# Editing a nanobody against a HEAT repeat protein

The target was a HEAT repeat domain-containing protein from a Dehalococcoidia bacterium.

Target sequence: MKDIAELTKQLGEKDSGMRRSAAELLGSTADETVIDALIPVLKDENRFVRQEAVLALKKIGGSRAAEHLTQALNTEKNEFVRDFIKMALERLQSKESASS

Starting nanobody (numbered sequentially, not by an antibody scheme): QVQLQESGGGLVQAGGSLRLSCAVSGSISNILITGWYRQAPGKQREFVASIFSDGKLIYRDSVKGRFTISRDNAKNTVYLQMNSLKPEDTAVYYCNAAEDPPIRAFYDWNYWGQGTQVTVSS

The predicted pose of the binder on its target:
């Protein structure tokens, strides 16, 4: 399995499938340090890469992920990606409420 | 150029099961993802489940564990097996397919079916 540094480098690959795979694998690390690597991916030219970054941030969770997803919702124009952002925020807000 | 035909909807009692089918035809070689959305009266359309060409699955949290998406490549058909149905699952279910857009694309390459009604009575 590639480490975080290798996956972060893969986020810059020309092939969108490679970038999408890296975003997915980074989300599986459950390591908040990868949030910084995923933030720029929310602006990737390919909507499926952006979608995967949203799902990765949802999986990592926490207030930093929610904050950046809220910001992404303000600028995202693709209706499918917007739907995933709203779903992710709903989950993260629900998880925050249930944490007591 | 891509056509989607849903079937399998109907009326079922709570706790029951239905299997939706989406037959995909036309110029399908570039389809990256196929999936299901639903729209209840007075609500926005929402994501339910999807399957990528490489087999990766995504589910809405509220259906995970109850719904299963699958694909028969020989028939170019995607299925949604819906178990433990609840009245809240009542909606028109739409099949959606999308291509991976090329870098210079000017539009979102999505295709929609006409929808199939699912009604779950209490």
């Amino acid at each position: 399995m590639k480490d975080i540094a290798e996956l972060t480098k893969q986020l810059g690959e020309k092939d969108s499938g490679m970038r999408r795979s890296a975003a997915e694998l980074l989300g599986s690390t459950a390591d908040e340090t990868v949030i910084d690597a995923l933030i720029p991916v929310l602006k990737d030219e390919n909507r499926f890469v952006r979608q995967e970054a949203v799902l990765a941030l949802k999986k990592i969770g926490g207030s930093r992920a929610a904050e950046h997803l809220t910001q992404a919702l303000n600028t995202e124009k693709n209706e499918f990606v917007r739907d995933f952002i709203k779903m992710a925020l709903e989950r993260l807000q629900s998880k925050e409420s249930a944490s007591s | 150029q891509v056509q989607l035909q849903e079937s399998g909807g109907g009326l079922v009692q709570a706790g029951g099961s239905l299997r939706l089918s989406c037959a995909v035809s036309g110029s399908i070689s570039n389809i990256l993802i196929t999936g299901w959305y639903r729209q209840a009266p007075g609500k926005q359309r929402e994501f339910v489940a999807s399957i990528f060409s490489d087999g990766k699955l995504i589910y809405r949290d509220s259906v995970k564990g109850r719904f299963t998406i699958s694909r028969d490549n020989a028939k170019n058909t995607v299925y949604l097996q819906m178990n433990s149905l609840k009245p809240e699952d009542t909606a028109v279910y739409y099949c959606n397919a999308a291509e991976d857009p090329p870098i210079r694309a000017f539009y979102d390459w999505n295709y929609w079916g006409q929808g199939t009604q699912v009604t779950v009575s209490s």

All structures and effects on binding described here were predicted by computation, and none was measured experimentally.

## F106D

F106D, in CDR3 of the starting nanobody, was predicted to be neutral. Neither phenylalanine nor aspartate made a lasting contact with the target, which probably explains why such different side chains were tolerated. Binder F47 lost its contact with target M87 at no apparent cost. The starting sequence remained the working design.

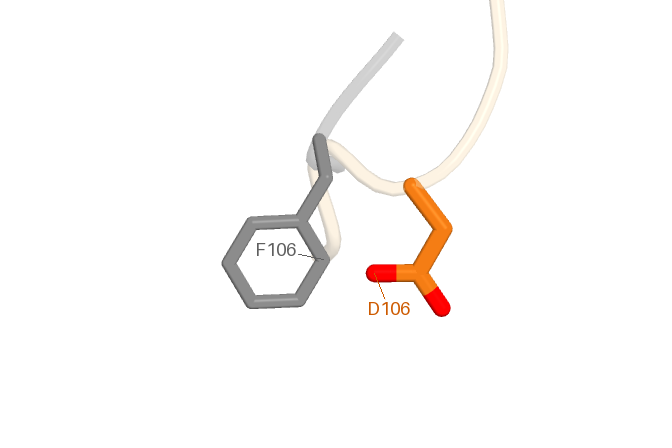
F106D, with the old side chain in gray and the new one in orange; target residues, blue in the close-ups, are too distant to appear here. Dashes in these pictures mark polar contacts in a single prediction; the text follows the consensus of the predictions, so the two can differ.

## D108W

With D108W in CDR3, the modelled interaction got weaker. The aspartate had rested against target R47, formed a salt bridge with it and hydrogen-bonded to target N78. Tryptophan kept only the packing against R47, suggesting that a larger surface could not make up for the two polar interactions.

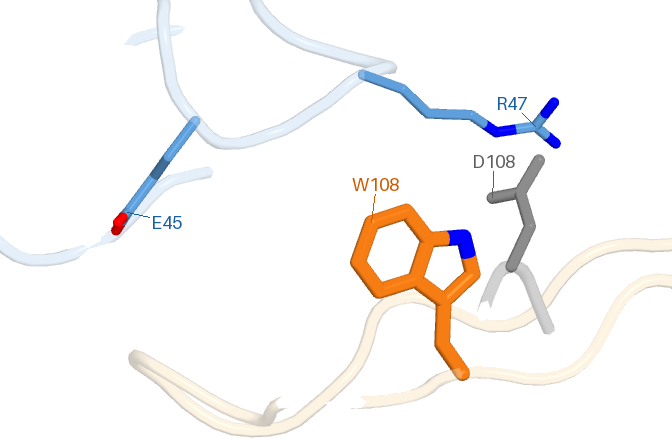
D108W near target E45 and R47, with the old binder superimposed on the new pose.

## N96R

N96R was predicted to weaken binding greatly. The CDR3 asparagine had lain against target F80, whereas the arginine variant could not be placed reliably on the target. A long, charged side chain may fit poorly beside that ring and the nearby target R47, although there were no dependable new contacts to confirm this.

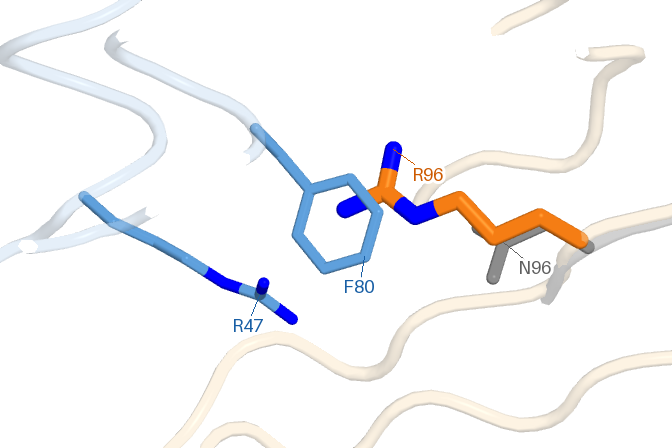
N96R, shown with target R47 and F80.

## F52N/D108E

Predicted binding was much weaker for F52N/D108E, and no trustworthy pose emerged. In the working design, F52 of CDR2 lay against target R20, while binder D108 engaged target R47 and N78. Asparagine removed an aromatic surface, and glutamate kept the negative charge but held it farther from the backbone. Either edit, or both, could have been responsible.

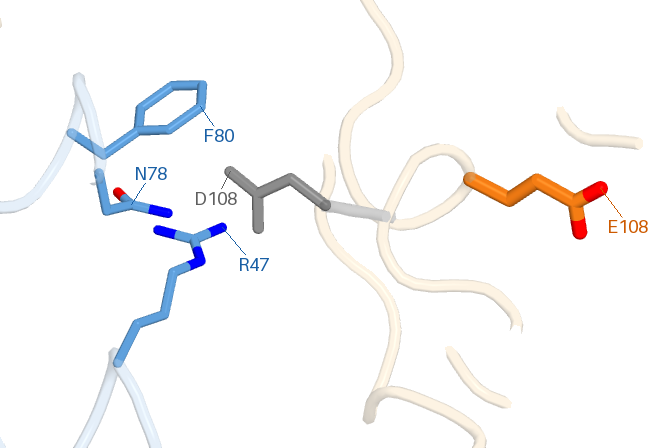
D108E with target R47, N78 and F80, the variant superimposed on the earlier design's pose.

## N110K

The CDR3 edit N110K was predicted to be strongly deleterious. Asparagine had made a hydrogen bond to target R47 and touched target F80. With lysine, the binding mode became uncertain. A plausible cause was repulsion, since the edit put a positive charge where the binder had been meeting an arginine.

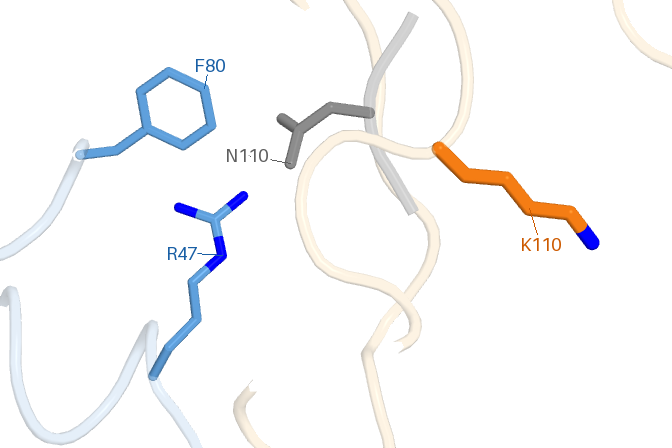
N110K beside target R47 and F80.

## E99Y

E99Y left predicted binding essentially unchanged. This CDR3 glutamate only grazed target F48, and tyrosine did no more. Exchanging a charge for an aromatic ring thus created no substantial contact, consistent with a side chain that contributed little to the interface.

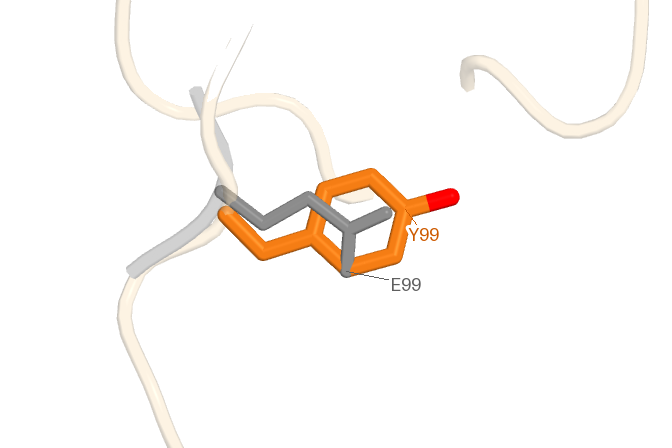
E99Y, with no target residue near enough to be drawn.

## K56Y

In CDR2, K56Y was predicted to be neutral. Lysine had touched target E24 and formed salt bridges with E24 and E52. Tyrosine instead lay against target R20, E24 and E52 and hydrogen-bonded to E52, while binder D54 gained a salt bridge to R20. The new interactions apparently offset the lost charge pairs, and the working design kept its lysine.

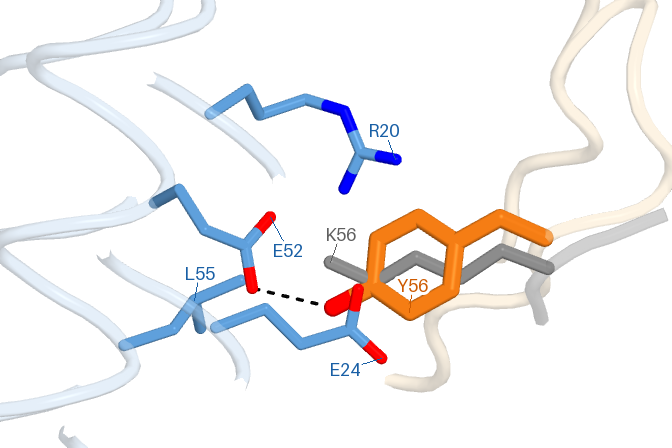
K56Y among target R20, E24, E52 and L55.

## D100L

The modelled interaction got much weaker with D100L. The CDR3 aspartate had made hydrogen bonds to target S16 and N46, which a leucine side chain cannot form. The variant had no well-defined position on the target, suggesting that those bonds had helped to anchor the loop.

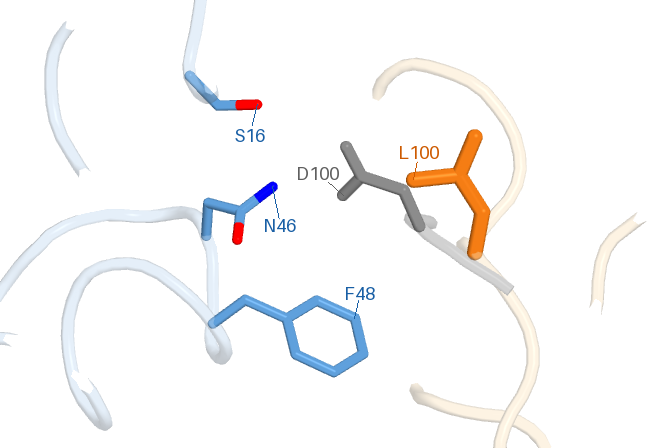
D100L with target S16, N46 and F48.

## L32I

L32I in CDR1 made no appreciable difference to predicted binding. Isoleucine touched target F48 just as leucine had, as might be expected from its similar size and hydrophobicity. Binder F52 also reached F48, and binder D54 paired with target R20, but these additions brought no net gain. The edit was not carried forward.

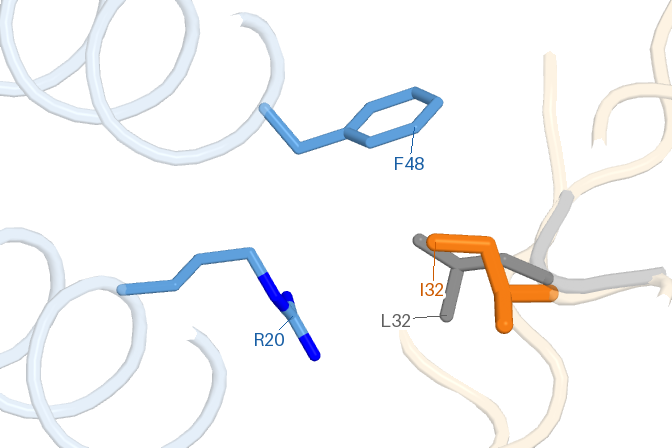
L32I next to target R20 and F48.

## L32W/I58L

Together, L32W/I58L were predicted to weaken binding severely. Binder L32 had contacted target F48, and I58 in CDR2 had contacted target L55, but the variant gave no reliable complex for comparison. Tryptophan may have been too bulky for its site, though the altered branching at position 58 could also have mattered.

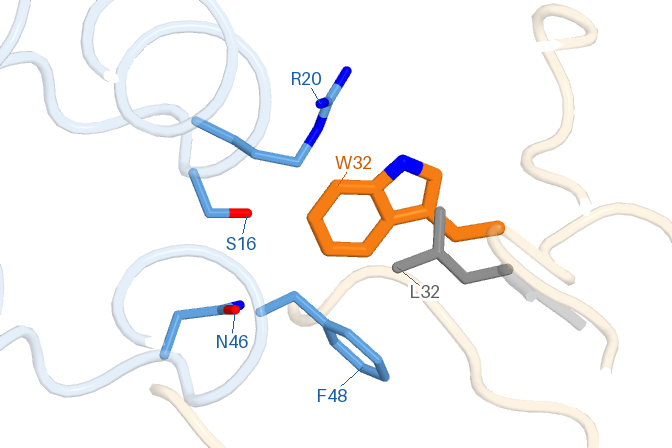
L32W with target S16, R20, N46 and F48.

## E99T/D108Y

Predicted binding was weaker with E99T/D108Y. Threonine, like glutamate, only brushed target F48. Tyrosine at 108 held no consistent contact, giving up the aspartate's interactions with target R47 and N78. Binder P101 also came away from F48, while binder R45 gained a salt bridge to target E79. The earlier single edits made position 108 the likelier cause, although neither substitution was tested alone.

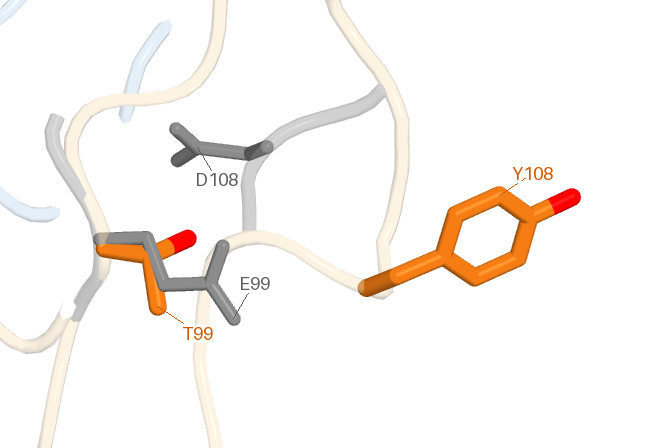
E99T/D108Y, with the old binder superimposed on the new pose and no target residue close enough to draw.

## D100R/D108N

D100R/D108N was predicted to be highly deleterious, and the binder's placement became uncertain. Both edits removed a negative charge from CDR3. Arginine replaced the short acceptor that had bonded to target S16 and N46, and asparagine could not preserve the salt bridge to target R47. Their separate effects could not be resolved, and the working design was still the starting sequence.

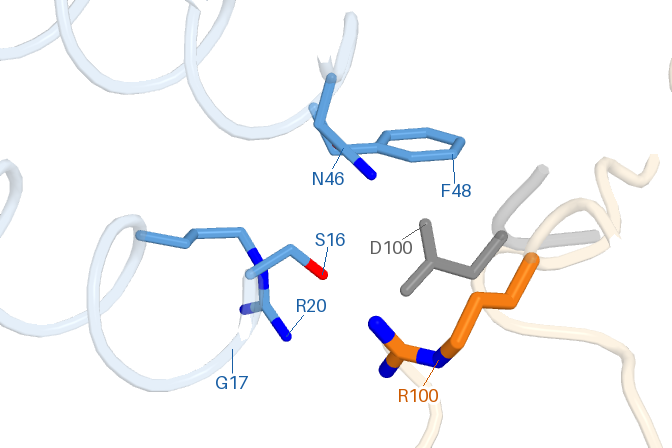
D100R with target S16, G17, R20, N46 and F48, the variant superimposed on the earlier design's pose.

## N110D

N110D was predicted to strengthen binding and entered the working design. The hydrogen bond to target R47 became a salt bridge, and the contact with target F80 dropped away. Elsewhere, binder L32 reached target R20, binder R45 paired with target E79, and binder D61 replaced binder F47 against target M87. Aspartate adds a negative charge with little change in shape, so complementarity with R47 would account for both this result and the opposite one for lysine.

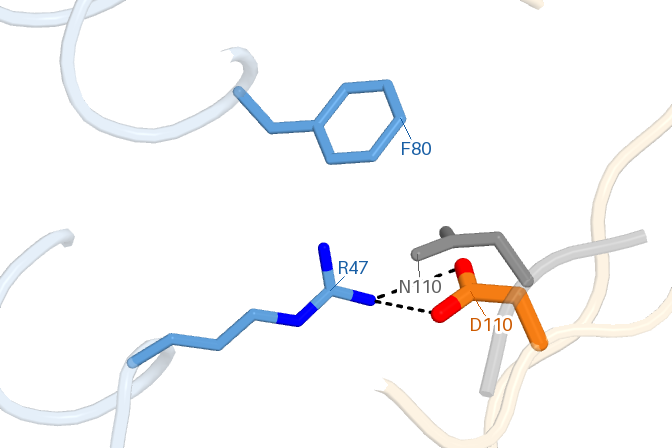
N110D beside target R47 and F80.

## F106Y

Added to the N110D working design, F106Y left the modelled interaction about as strong as before. Neither ring engaged the target persistently, and the loss of a contact between binder I103 and target E45 had no evident cost. As with aspartate, position 106 appeared tolerant. The edit was not retained.

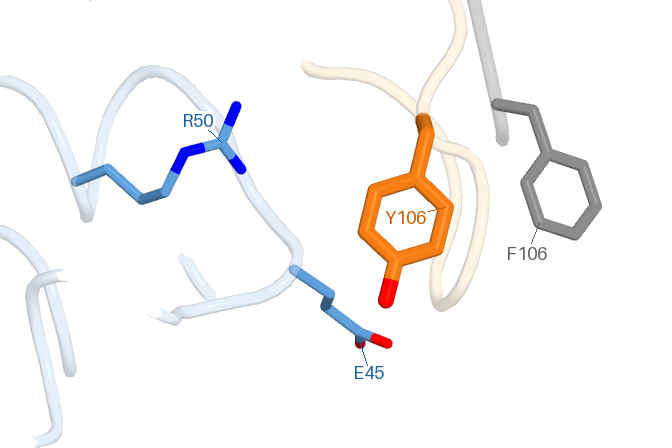
F106Y, shown with target E45 and R50.

## P101S

Predicted binding became much weaker with P101S in CDR3. Proline had sat against target F48, whereas serine found no stable partner. Binder L32, D61 and D108 also lost their packing against target R20, M87 and R47, respectively. Because proline restricts the backbone, these scattered losses suggested that it shaped the loop as well as providing a nonpolar surface.

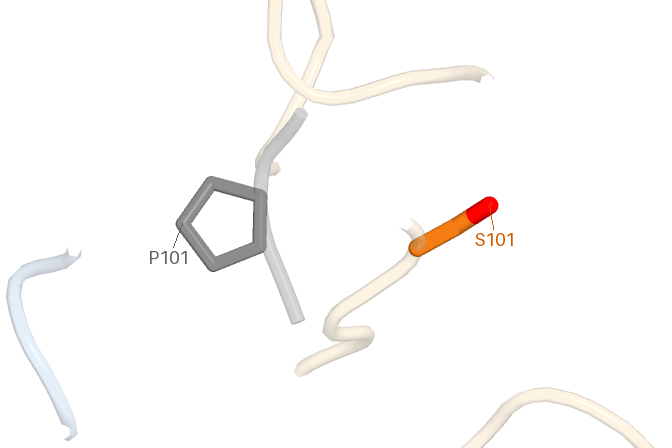
P101S, with the old binder superimposed on the new pose and no target residue within drawing distance.

## L32F/I103V

L32F/I103V was predicted to weaken binding sharply. Phenylalanine kept leucine's contacts with target R20 and F48, but valine in CDR3 lost isoleucine's contact with target E45. Binder A98, D108 and D61 no longer packed against target F48, R47 and M87, respectively, and binder K56 came close to the like-charged target R20. New contacts from binder F47 to M87 and binder D54 to R20 did not compensate. The interface seemed to have shifted, but this variant alone could not show which edit was responsible.

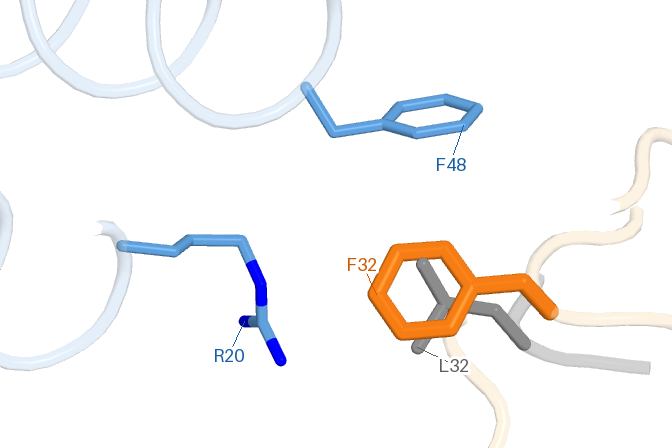
L32F from the L32F/I103V variant, with target R20 and F48.

## I33V/F52Y

The modelled interaction got stronger with I33V/F52Y, and both edits joined N110D in the working design. Valine in CDR1 still touched target F48, tyrosine in CDR2 still lay against target R20, and binder I103 lost its contact with target E45. These contacts did not explain the gain. A smaller aliphatic group or an added hydroxyl might have refined the fit, but neither edit was isolated.

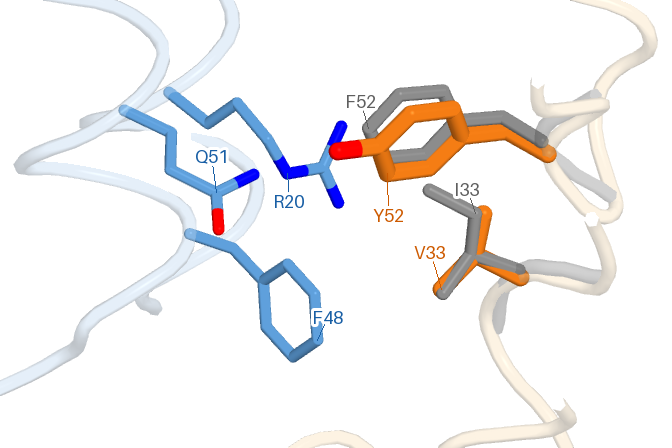
I33V/F52Y with target R20, F48 and Q51.

## L32F

As a single edit to the updated working design, L32F was predicted to be strongly deleterious. Leucine in this background touched only target F48, while phenylalanine touched both F48 and R20. However, binder Y52 lost its own contact with R20, and binder D61 lost target M87. The larger ring may have displaced its neighbour, a reading consistent with the tolerance of isoleucine and the poor predictions for both earlier variants with an aromatic residue here.

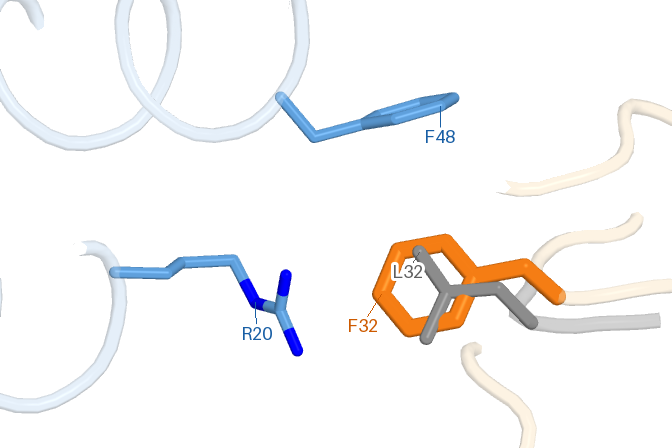
L32F next to target R20 and F48.

## P101A/D108Y

P101A/D108Y was predicted to weaken binding and was not kept. Alanine gave up proline's contact with target F48 and only skimmed target N46. Tyrosine lay against target R47 and hydrogen-bonded to its backbone, but lacked the aspartate's salt bridge to R47, hydrogen bond to target N78 and contact with target F80. Losses at either position could have contributed.

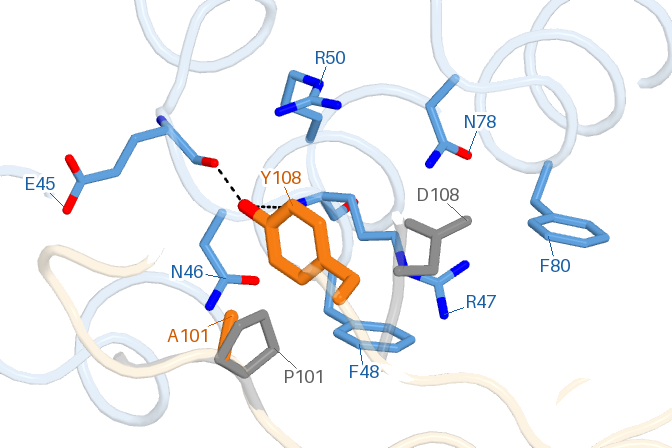
P101A/D108Y with target E45, N46, R47, F48, R50, N78 and F80.

## The final design: I33V/F52Y/N110D

The best design overall carried I33V/F52Y/N110D. Its predicted binding was much stronger than that of the starting nanobody, and its interface was modelled with confidence.

Final sequence: QVQLQESGGGLVQAGGSLRLSCAVSGSISNILVTGWYRQAPGKQREFVASIYSDGKLIYRDSVKGRFTISRDNAKNTVYLQMNSLKPEDTAVYYCNAAEDPPIRAFYDWDYWGQGTQVTVSS

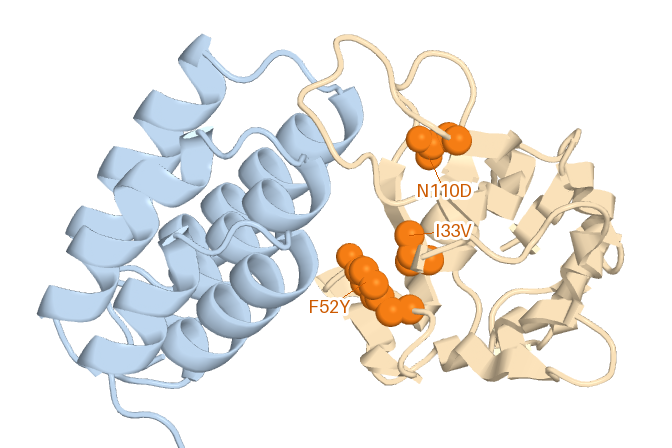
The whole final complex, with the target in pale blue, the binder in pale orange and the I33V/F52Y/N110D side chains as orange spheres.

## What this target wants from a binder

The predictions favored short acidic side chains in CDR3. Binder D108 and D110 both formed salt bridges with target R47, D108 also bonded to target N78, and binder D100 bonded to target S16 and N46. Every variant that replaced D100 or D108 had weaker predicted binding, although several carried a second edit.

They also favored close packing around two target phenylalanines. F48 was met by the compact, nonpolar binder residues L32, V33, A98 and P101, and F80 by the framework residues Y37, R45 and W112, along with D108. In CDR2, an aromatic residue at 52 covered target R20, I58 met target L55 and F84, and either lysine or tyrosine at 56 suited target E24 and E52.

The framework contributed further contacts that no edit tested directly. Binder F47 touched target F84, and salt bridges linked binder R45 to target E79, binder R60 to target D83, and binder D61 to target K58 and R91.

Binder positions 99 and 106 accepted the single edits tried but offered no gain. The predictions argued against long, positive side chains at 96 and 110, aromatic bulk at 32, loss of the proline at 101, and trading the polar contacts of D100 or D108 for hydrophobic surface.